# Substitutions in a nanobody directed at a Desulfobulbales response regulator

The starting design was a 113-residue nanobody (VHH) with no reliably predicted position on its target, a response regulator from Desulfobulbales.

Target sequence, possibly one domain of the protein: MLAPPPVPFDSETKKTVLTGNEKILVVDDEENLVFMYKEILEELGYTVVSTTSSKAGLDAFRASPEKYDVIITDQTMPHLTGEELAIEMLKIRPEIPIILCTGYSSMLSEKKAQGIGIRKFIMKPVTREKIAIAVREVLDQ

Starting nanobody: QVQLQESGGGLVQPGGSLRLSCAASGTIGLSYSMGWYRQAPGKERELVASIYDDGGTYYAESVEGRFTISRDNVKNTLYLQMNSLKPEDTAMYYCRDRDRDSWGQGTQVTVSS

Residues were numbered sequentially along each chain, without an antibody numbering scheme. All structures and outcomes were computed rather than measured, with each effect judged by comparing modelled interfaces. Every candidate was made from, and compared with, the best design so far, termed the parent.

## Arg98Lys

Arg98 in CDR3, whose contacts could not be assigned in the starting design, became lysine. The candidate scored far above the start and became the parent. Lys98 formed a salt bridge with Asp59 on a target helix. Since both side chains are positive, the gain probably reflected a better fit of lysine's compact amino group.

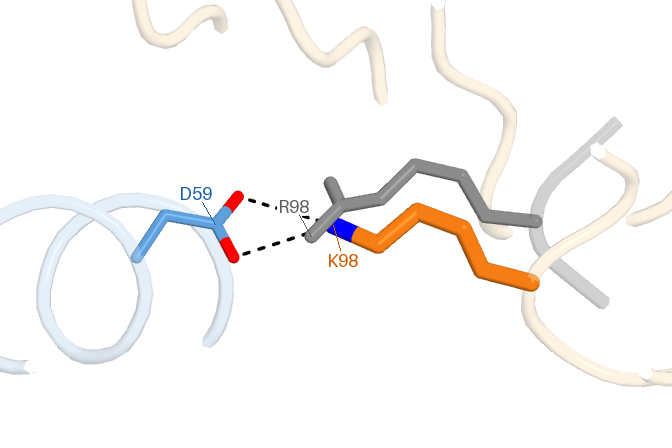
Arg98Lys beside target Asp59, with the old side chain in gray, the new in orange and the target in blue. In every panel, a dashed line is a polar contact in that particular model; only those that persist from model to model count as bonds in the text.

## Ser33Gly

Ser33 in CDR1, which grazed target Lys55, was reduced to glycine. Predicted affinity fell, and the parent was kept. Gly33 made no persistent contact, so the cost may have come from losing that light touch or from loosening the backbone.

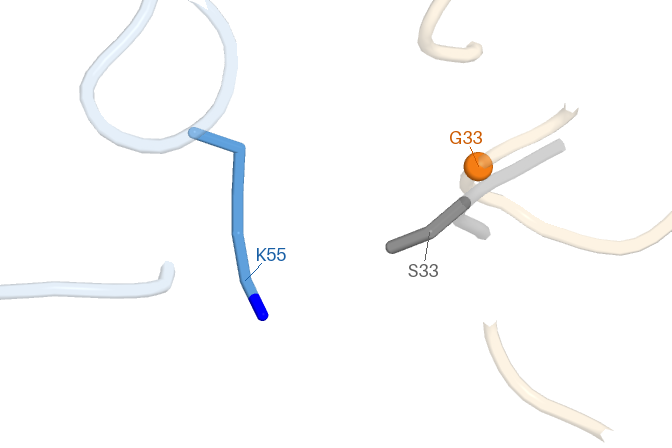
Ser33Gly with target Lys55.

## Gly29Asp/Ser33Gly/Asp101Gly

The same substitution near target Lys55 was combined with changes to Gly29 in CDR1 and Asp101 in CDR3, neither of which consistently touched the target. This candidate scored above the parent, and all three substitutions were carried forward. None of the new residues made a lasting contact, leaving the gain unexplained. Because Ser33Gly alone had been unfavorable, the benefit presumably required one or both of its companions.

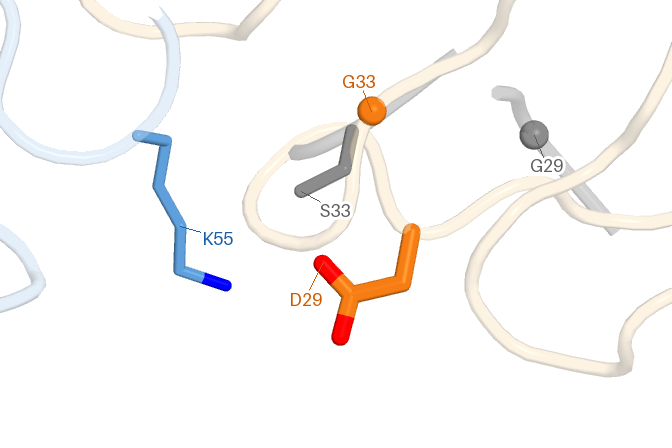
Ser33Gly and Gly29Asp with target Lys55.

## Tyr52Arg/Thr57Val/Lys98Val

In CDR2, Tyr52 lay against target Lys55, Ala56 and Asp59 and hydrogen-bonded to the last, while Thr57 brushed Ala56. Both were replaced along with the salt-bridging Lys98. Predicted affinity fell steeply. The nanobody could no longer be placed reliably, plausibly because two partners of Asp59 had been exchanged at once, although no single substitution could be blamed.

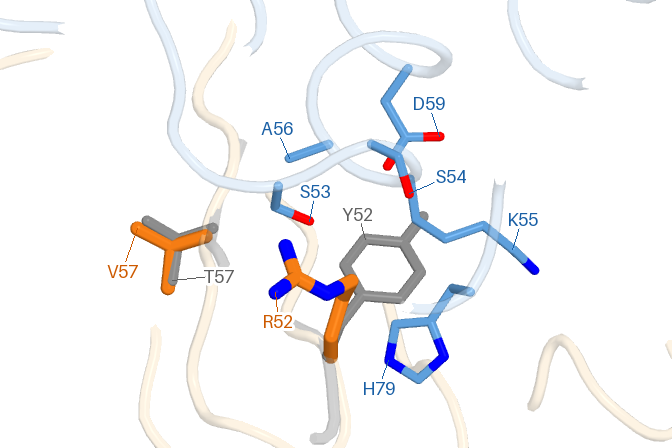
Tyr52Arg and Thr57Val overlaid on the parent's pose, near target Lys55, Ala56 and Asp59.

## Tyr52Asp/Gly56Ile/Tyr58Arg

Here Tyr52 changed with two CDR2 neighbors: Gly56, which lightly touched target Ser53 and Ala56, and Tyr58, which rested on target Ala56, Asp59 and Ala60. The combination scored far below the parent. No dependable pose emerged. Removing two rings from the helix, placing an acid near Asp59 and adding bulk at position 56 could each have contributed.

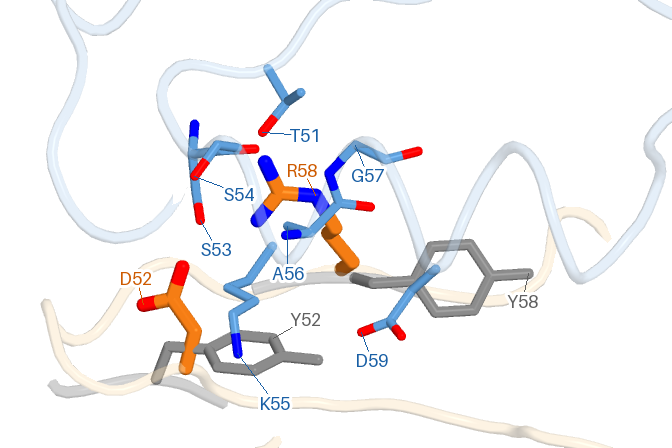
Tyr58Arg and Tyr52Asp superimposed on the parent's pose, near target Ser53, Ala56 and Asp59.

## Asp53Tyr

Tyrosine replaced Asp53 of CDR2, a hydrogen-bond partner of His79 in a target loop. A large fall in predicted affinity followed. The binding position became uncertain, suggesting that a bulky ring could not stand in for the short carboxylate.

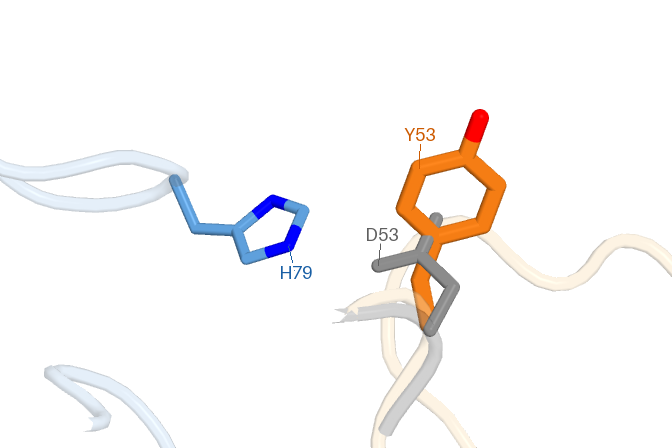
Asp53Tyr laid onto the parent's pose beside target His79.

## Asp53Gln

The same aspartate, bonded to target His79, was next exchanged for glutamine. This candidate also scored far below the parent. It lacked a settled pose even though glutamine can form hydrogen bonds, which implied that aspartate's charge, length or both mattered.

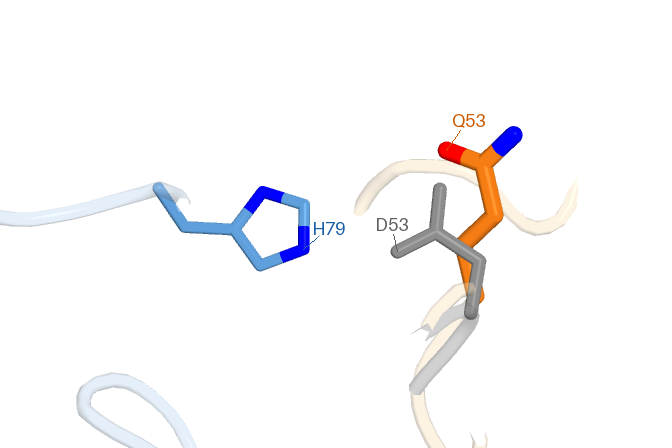
Asp53Gln overlaid on the parent's pose beside target His79.

## Ser50Gly/Tyr52Phe/Tyr58Glu

Three CDR2 residues around target Asp59 changed together: Ser50 and Tyr52, which hydrogen-bonded to it, and Tyr58, which lay against it. Predicted affinity fell sharply. The complex was too uncertain for contacts to be assigned. The loss of two hydrogen-bonding hydroxyls and the arrival of a negative charge near Asp59 were both plausible causes, but could not be separated.

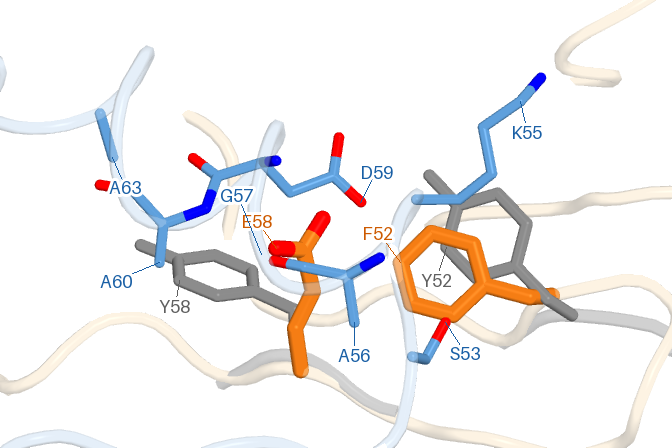
Tyr58Glu and Tyr52Phe on the parent's pose, with target Lys55, Ala56, Asp59 and Ala60.

## Asp53Glu

Glutamate preserved the charge of Asp53, the partner of target His79, while adding one methylene group. The candidate scored far below the parent. Glu53 still leaned against His79, but the hydrogen bond was gone. Together with the tyrosine and glutamine results, this suggested that the position needed the particular reach of aspartate, with charge alone being insufficient.

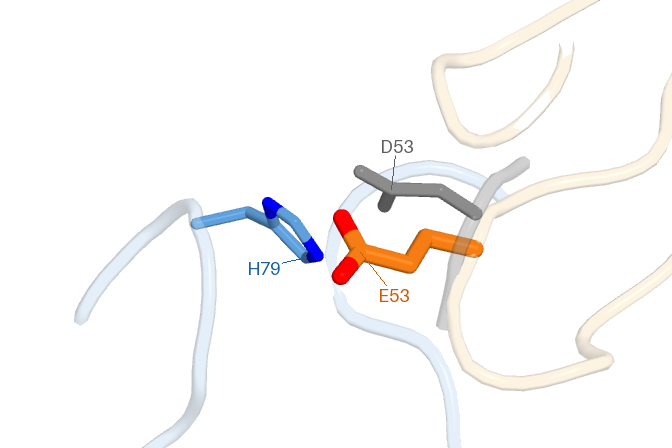
Asp53Glu with target His79.

## Tyr52Thr

Tyr52, which covered target Lys55, Ala56 and Asp59, was changed on its own to threonine. Predicted affinity fell a long way. No reliable pose remained. Threonine retains a hydroxyl, but was probably too short either to deliver it to Asp59 or to cover the helix.

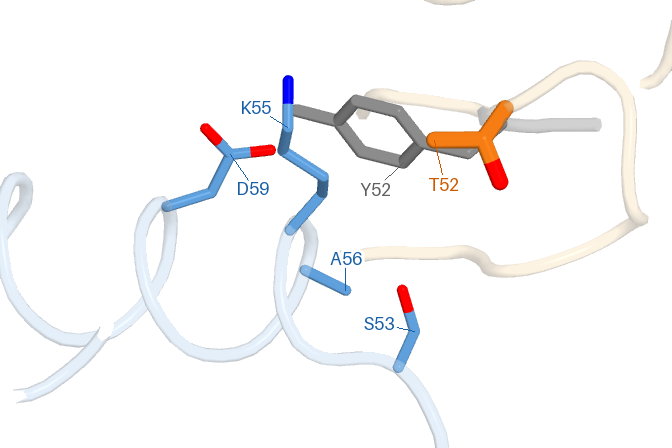
Tyr52Thr superimposed on the parent's pose, with target Ser53, Lys55, Ala56 and Asp59.

## Lys98Asn

Asparagine took the place of Lys98, the CDR3 residue paired with target Asp59. The result scored far below the parent. The nanobody lost its defined position, as might be expected if the salt bridge anchored it. Given the earlier result with arginine, lysine's shape appeared to matter alongside its charge.

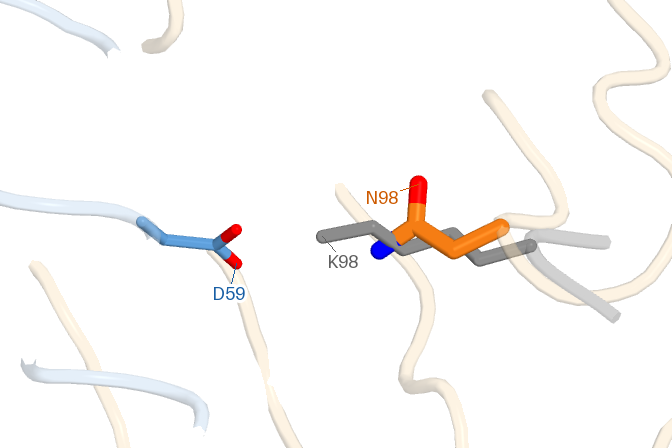
Lys98Asn with target Asp59.

## Asp53Tyr/Gly56Tyr/Thr57Tyr

Tyrosines were introduced at Asp53, which bonded to target His79, and at Gly56 and Thr57, which both skimmed target Ala56. There was a steep fall in predicted affinity, and no trustworthy pose was found. Asp53Tyr had done as much alone, so little could be learned about the other two positions.

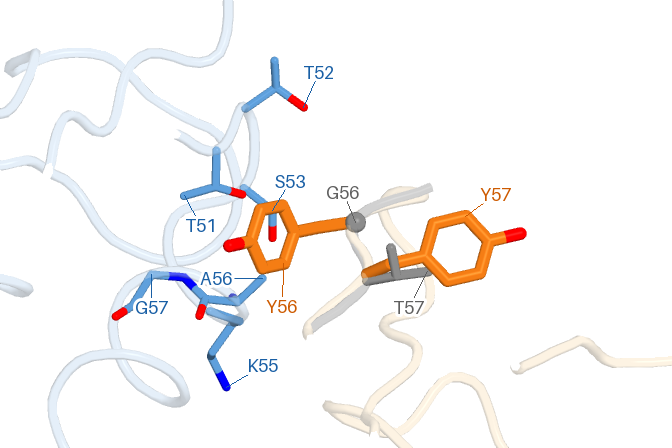
Gly56Tyr and Thr57Tyr laid onto the parent's pose, near target Ser53, Lys55 and Ala56.

## Tyr58Val

Valine replaced Tyr58, which lay across target Ala56, Asp59 and Ala60. This candidate scored far below the parent, and its placement was unresolved. Alanines leave a fairly flat patch on a helix, which a broad ring probably covered better than a short, branched side chain could.

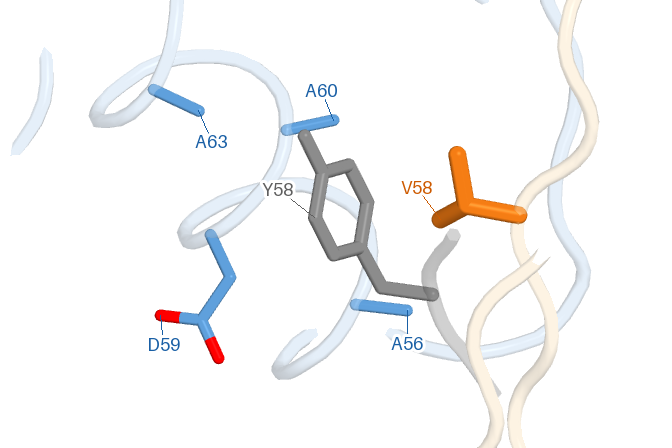
Tyr58Val with target Ala56, Asp59, Ala60 and Ala63.

## Ser31Leu

Ser31 in CDR1, which had no regular contact with the target, became leucine. Predicted affinity fell sharply. Leu31 made no stable contact either, but the nanobody shifted on the target. Direct contacts did not explain the result; an altered CDR1 conformation was one possibility.

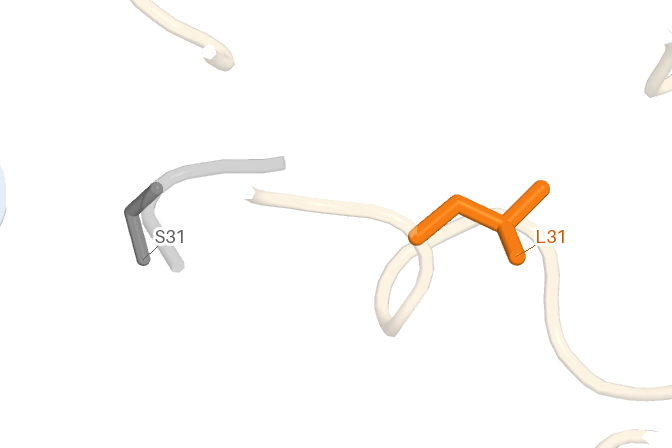
Ser31Leu, with the parent nanobody laid onto the candidate's pose.

## Tyr52Ile

Isoleucine was substituted for Tyr52, which combined helix packing with a hydrogen bond to target Asp59. The candidate scored far below the parent and had no well-defined pose. Since neither isoleucine nor threonine sufficed, the site seemed to need tyrosine's ring, its far-reaching hydroxyl or both.

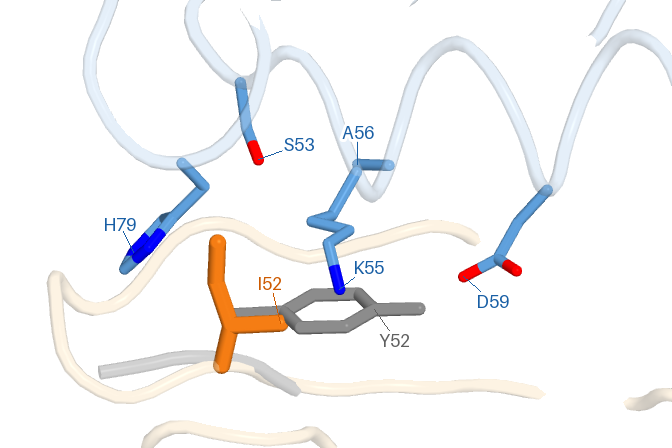
Tyr52Ile overlaid on the parent's pose, near target Lys55, Ala56 and Asp59.

## Tyr58Phe

Tyr58, in contact with target Ala56, Asp59 and Ala60, was changed to phenylalanine. Predicted affinity rose, and this candidate became the parent. Phe58 kept the contacts with Asp59 and Ala60 and exchanged Ala56 for target Ala63. Removing the hydroxyl may have let the ring settle on the nonpolar alanines while preserving the breadth that valine lacked.

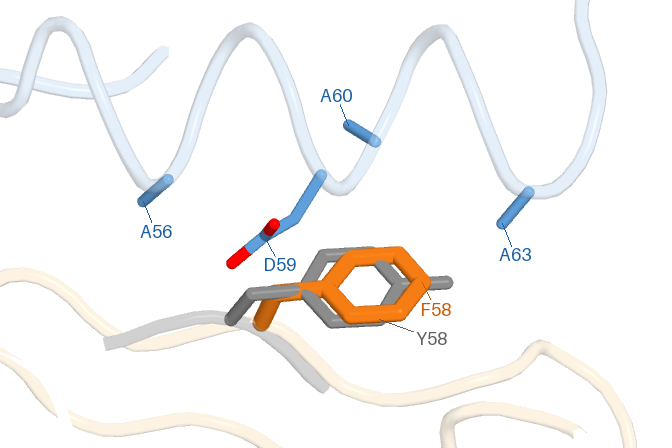
Tyr58Phe with target Ala56, Asp59, Ala60 and Ala63.

## Ser50Pro/Phe58Tyr/Asp99Gly

Phe58, seated on the target helix, reverted to tyrosine alongside changes to Ser50, which bonded to target Asp59, and Asp99 in CDR3, which grazed target Lys55. The combination scored far below the new parent and could not be positioned reliably. Tyr58 had supported a defined pose earlier, so the reversion alone was an unlikely explanation. Proline removed a hydroxyl and may have distorted the backbone, while glycine may have loosened CDR3.

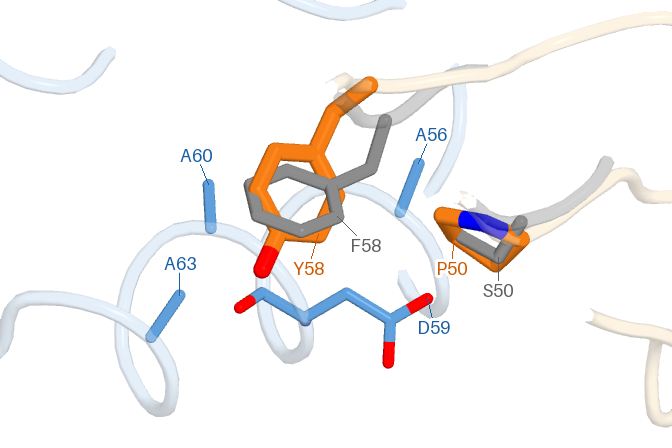
Phe58Tyr and Ser50Pro on the parent's pose, with target Ala56, Asp59, Ala60 and Ala63.

## Asp54Asn

Asp54 in CDR2, which hydrogen-bonded to Ser53 in a target loop, became asparagine. Predicted affinity fell steeply, and the pose became uncertain. As the two side chains are nearly equal in size, the charged carboxylate, a stronger hydrogen-bond acceptor, was probably the important feature.

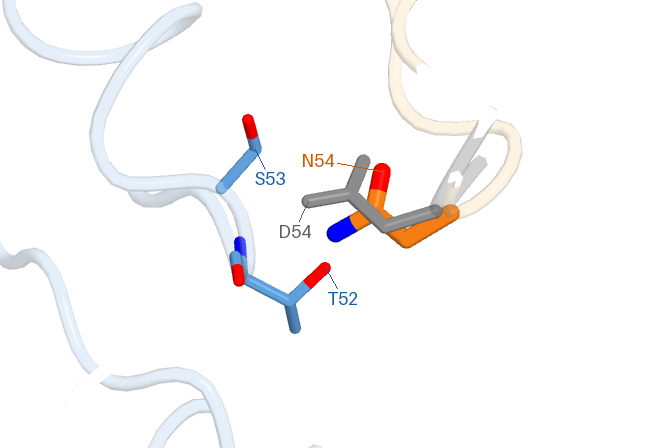
Asp54Asn superimposed on the parent's pose, with target Thr52 and Ser53.

## The final design and the target's preferences

The best design was Gly29Asp/Ser33Gly/Tyr58Phe/Arg98Lys/Asp101Gly, which scored far above the start and had a confidently predicted interface.

Final nanobody: QVQLQESGGGLVQPGGSLRLSCAASGTIDLSYGMGWYRQAPGKERELVASIYDDGGTFYAESVEGRFTISRDNVKNTLYLQMNSLKPEDTAMYYCRDKDRGSWGQGTQVTVSS

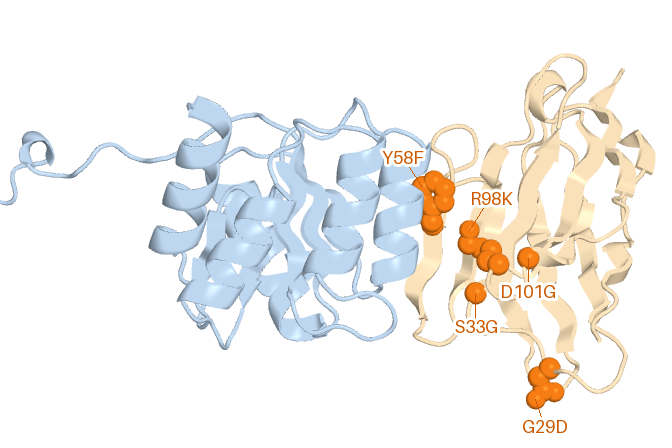
The final complex, with the target in pale blue, the nanobody in pale orange and side chains that differ from the start as orange spheres.

The predictions favored a binder organized around target Asp59. This residue received a salt bridge from nanobody Lys98, hydrogen bonds from Ser50 and Tyr52, and packing from framework Leu47. The surrounding helix was best covered by two aromatic rings, tyrosine at binder position 52 and phenylalanine at 58. Aspartates were preferred at binder positions 53 and 54, where they hydrogen-bonded to target His79 and Ser53 respectively, although the His79 bond was not among the final design's main contacts. Two further binder residues contributed contacts but were never varied: Tyr32 lay against target Lys55 and His79, and framework Glu61 formed a salt bridge with target Lys67.

The predictions disfavored short, branched replacements for either ring, arginine or asparagine at binder position 98, longer side chains at 53, a neutral amide at 54 and leucine at 31. They pointed to a surface that called for closely matched length, shape and charge, on which even conservative substitutions could have large effects.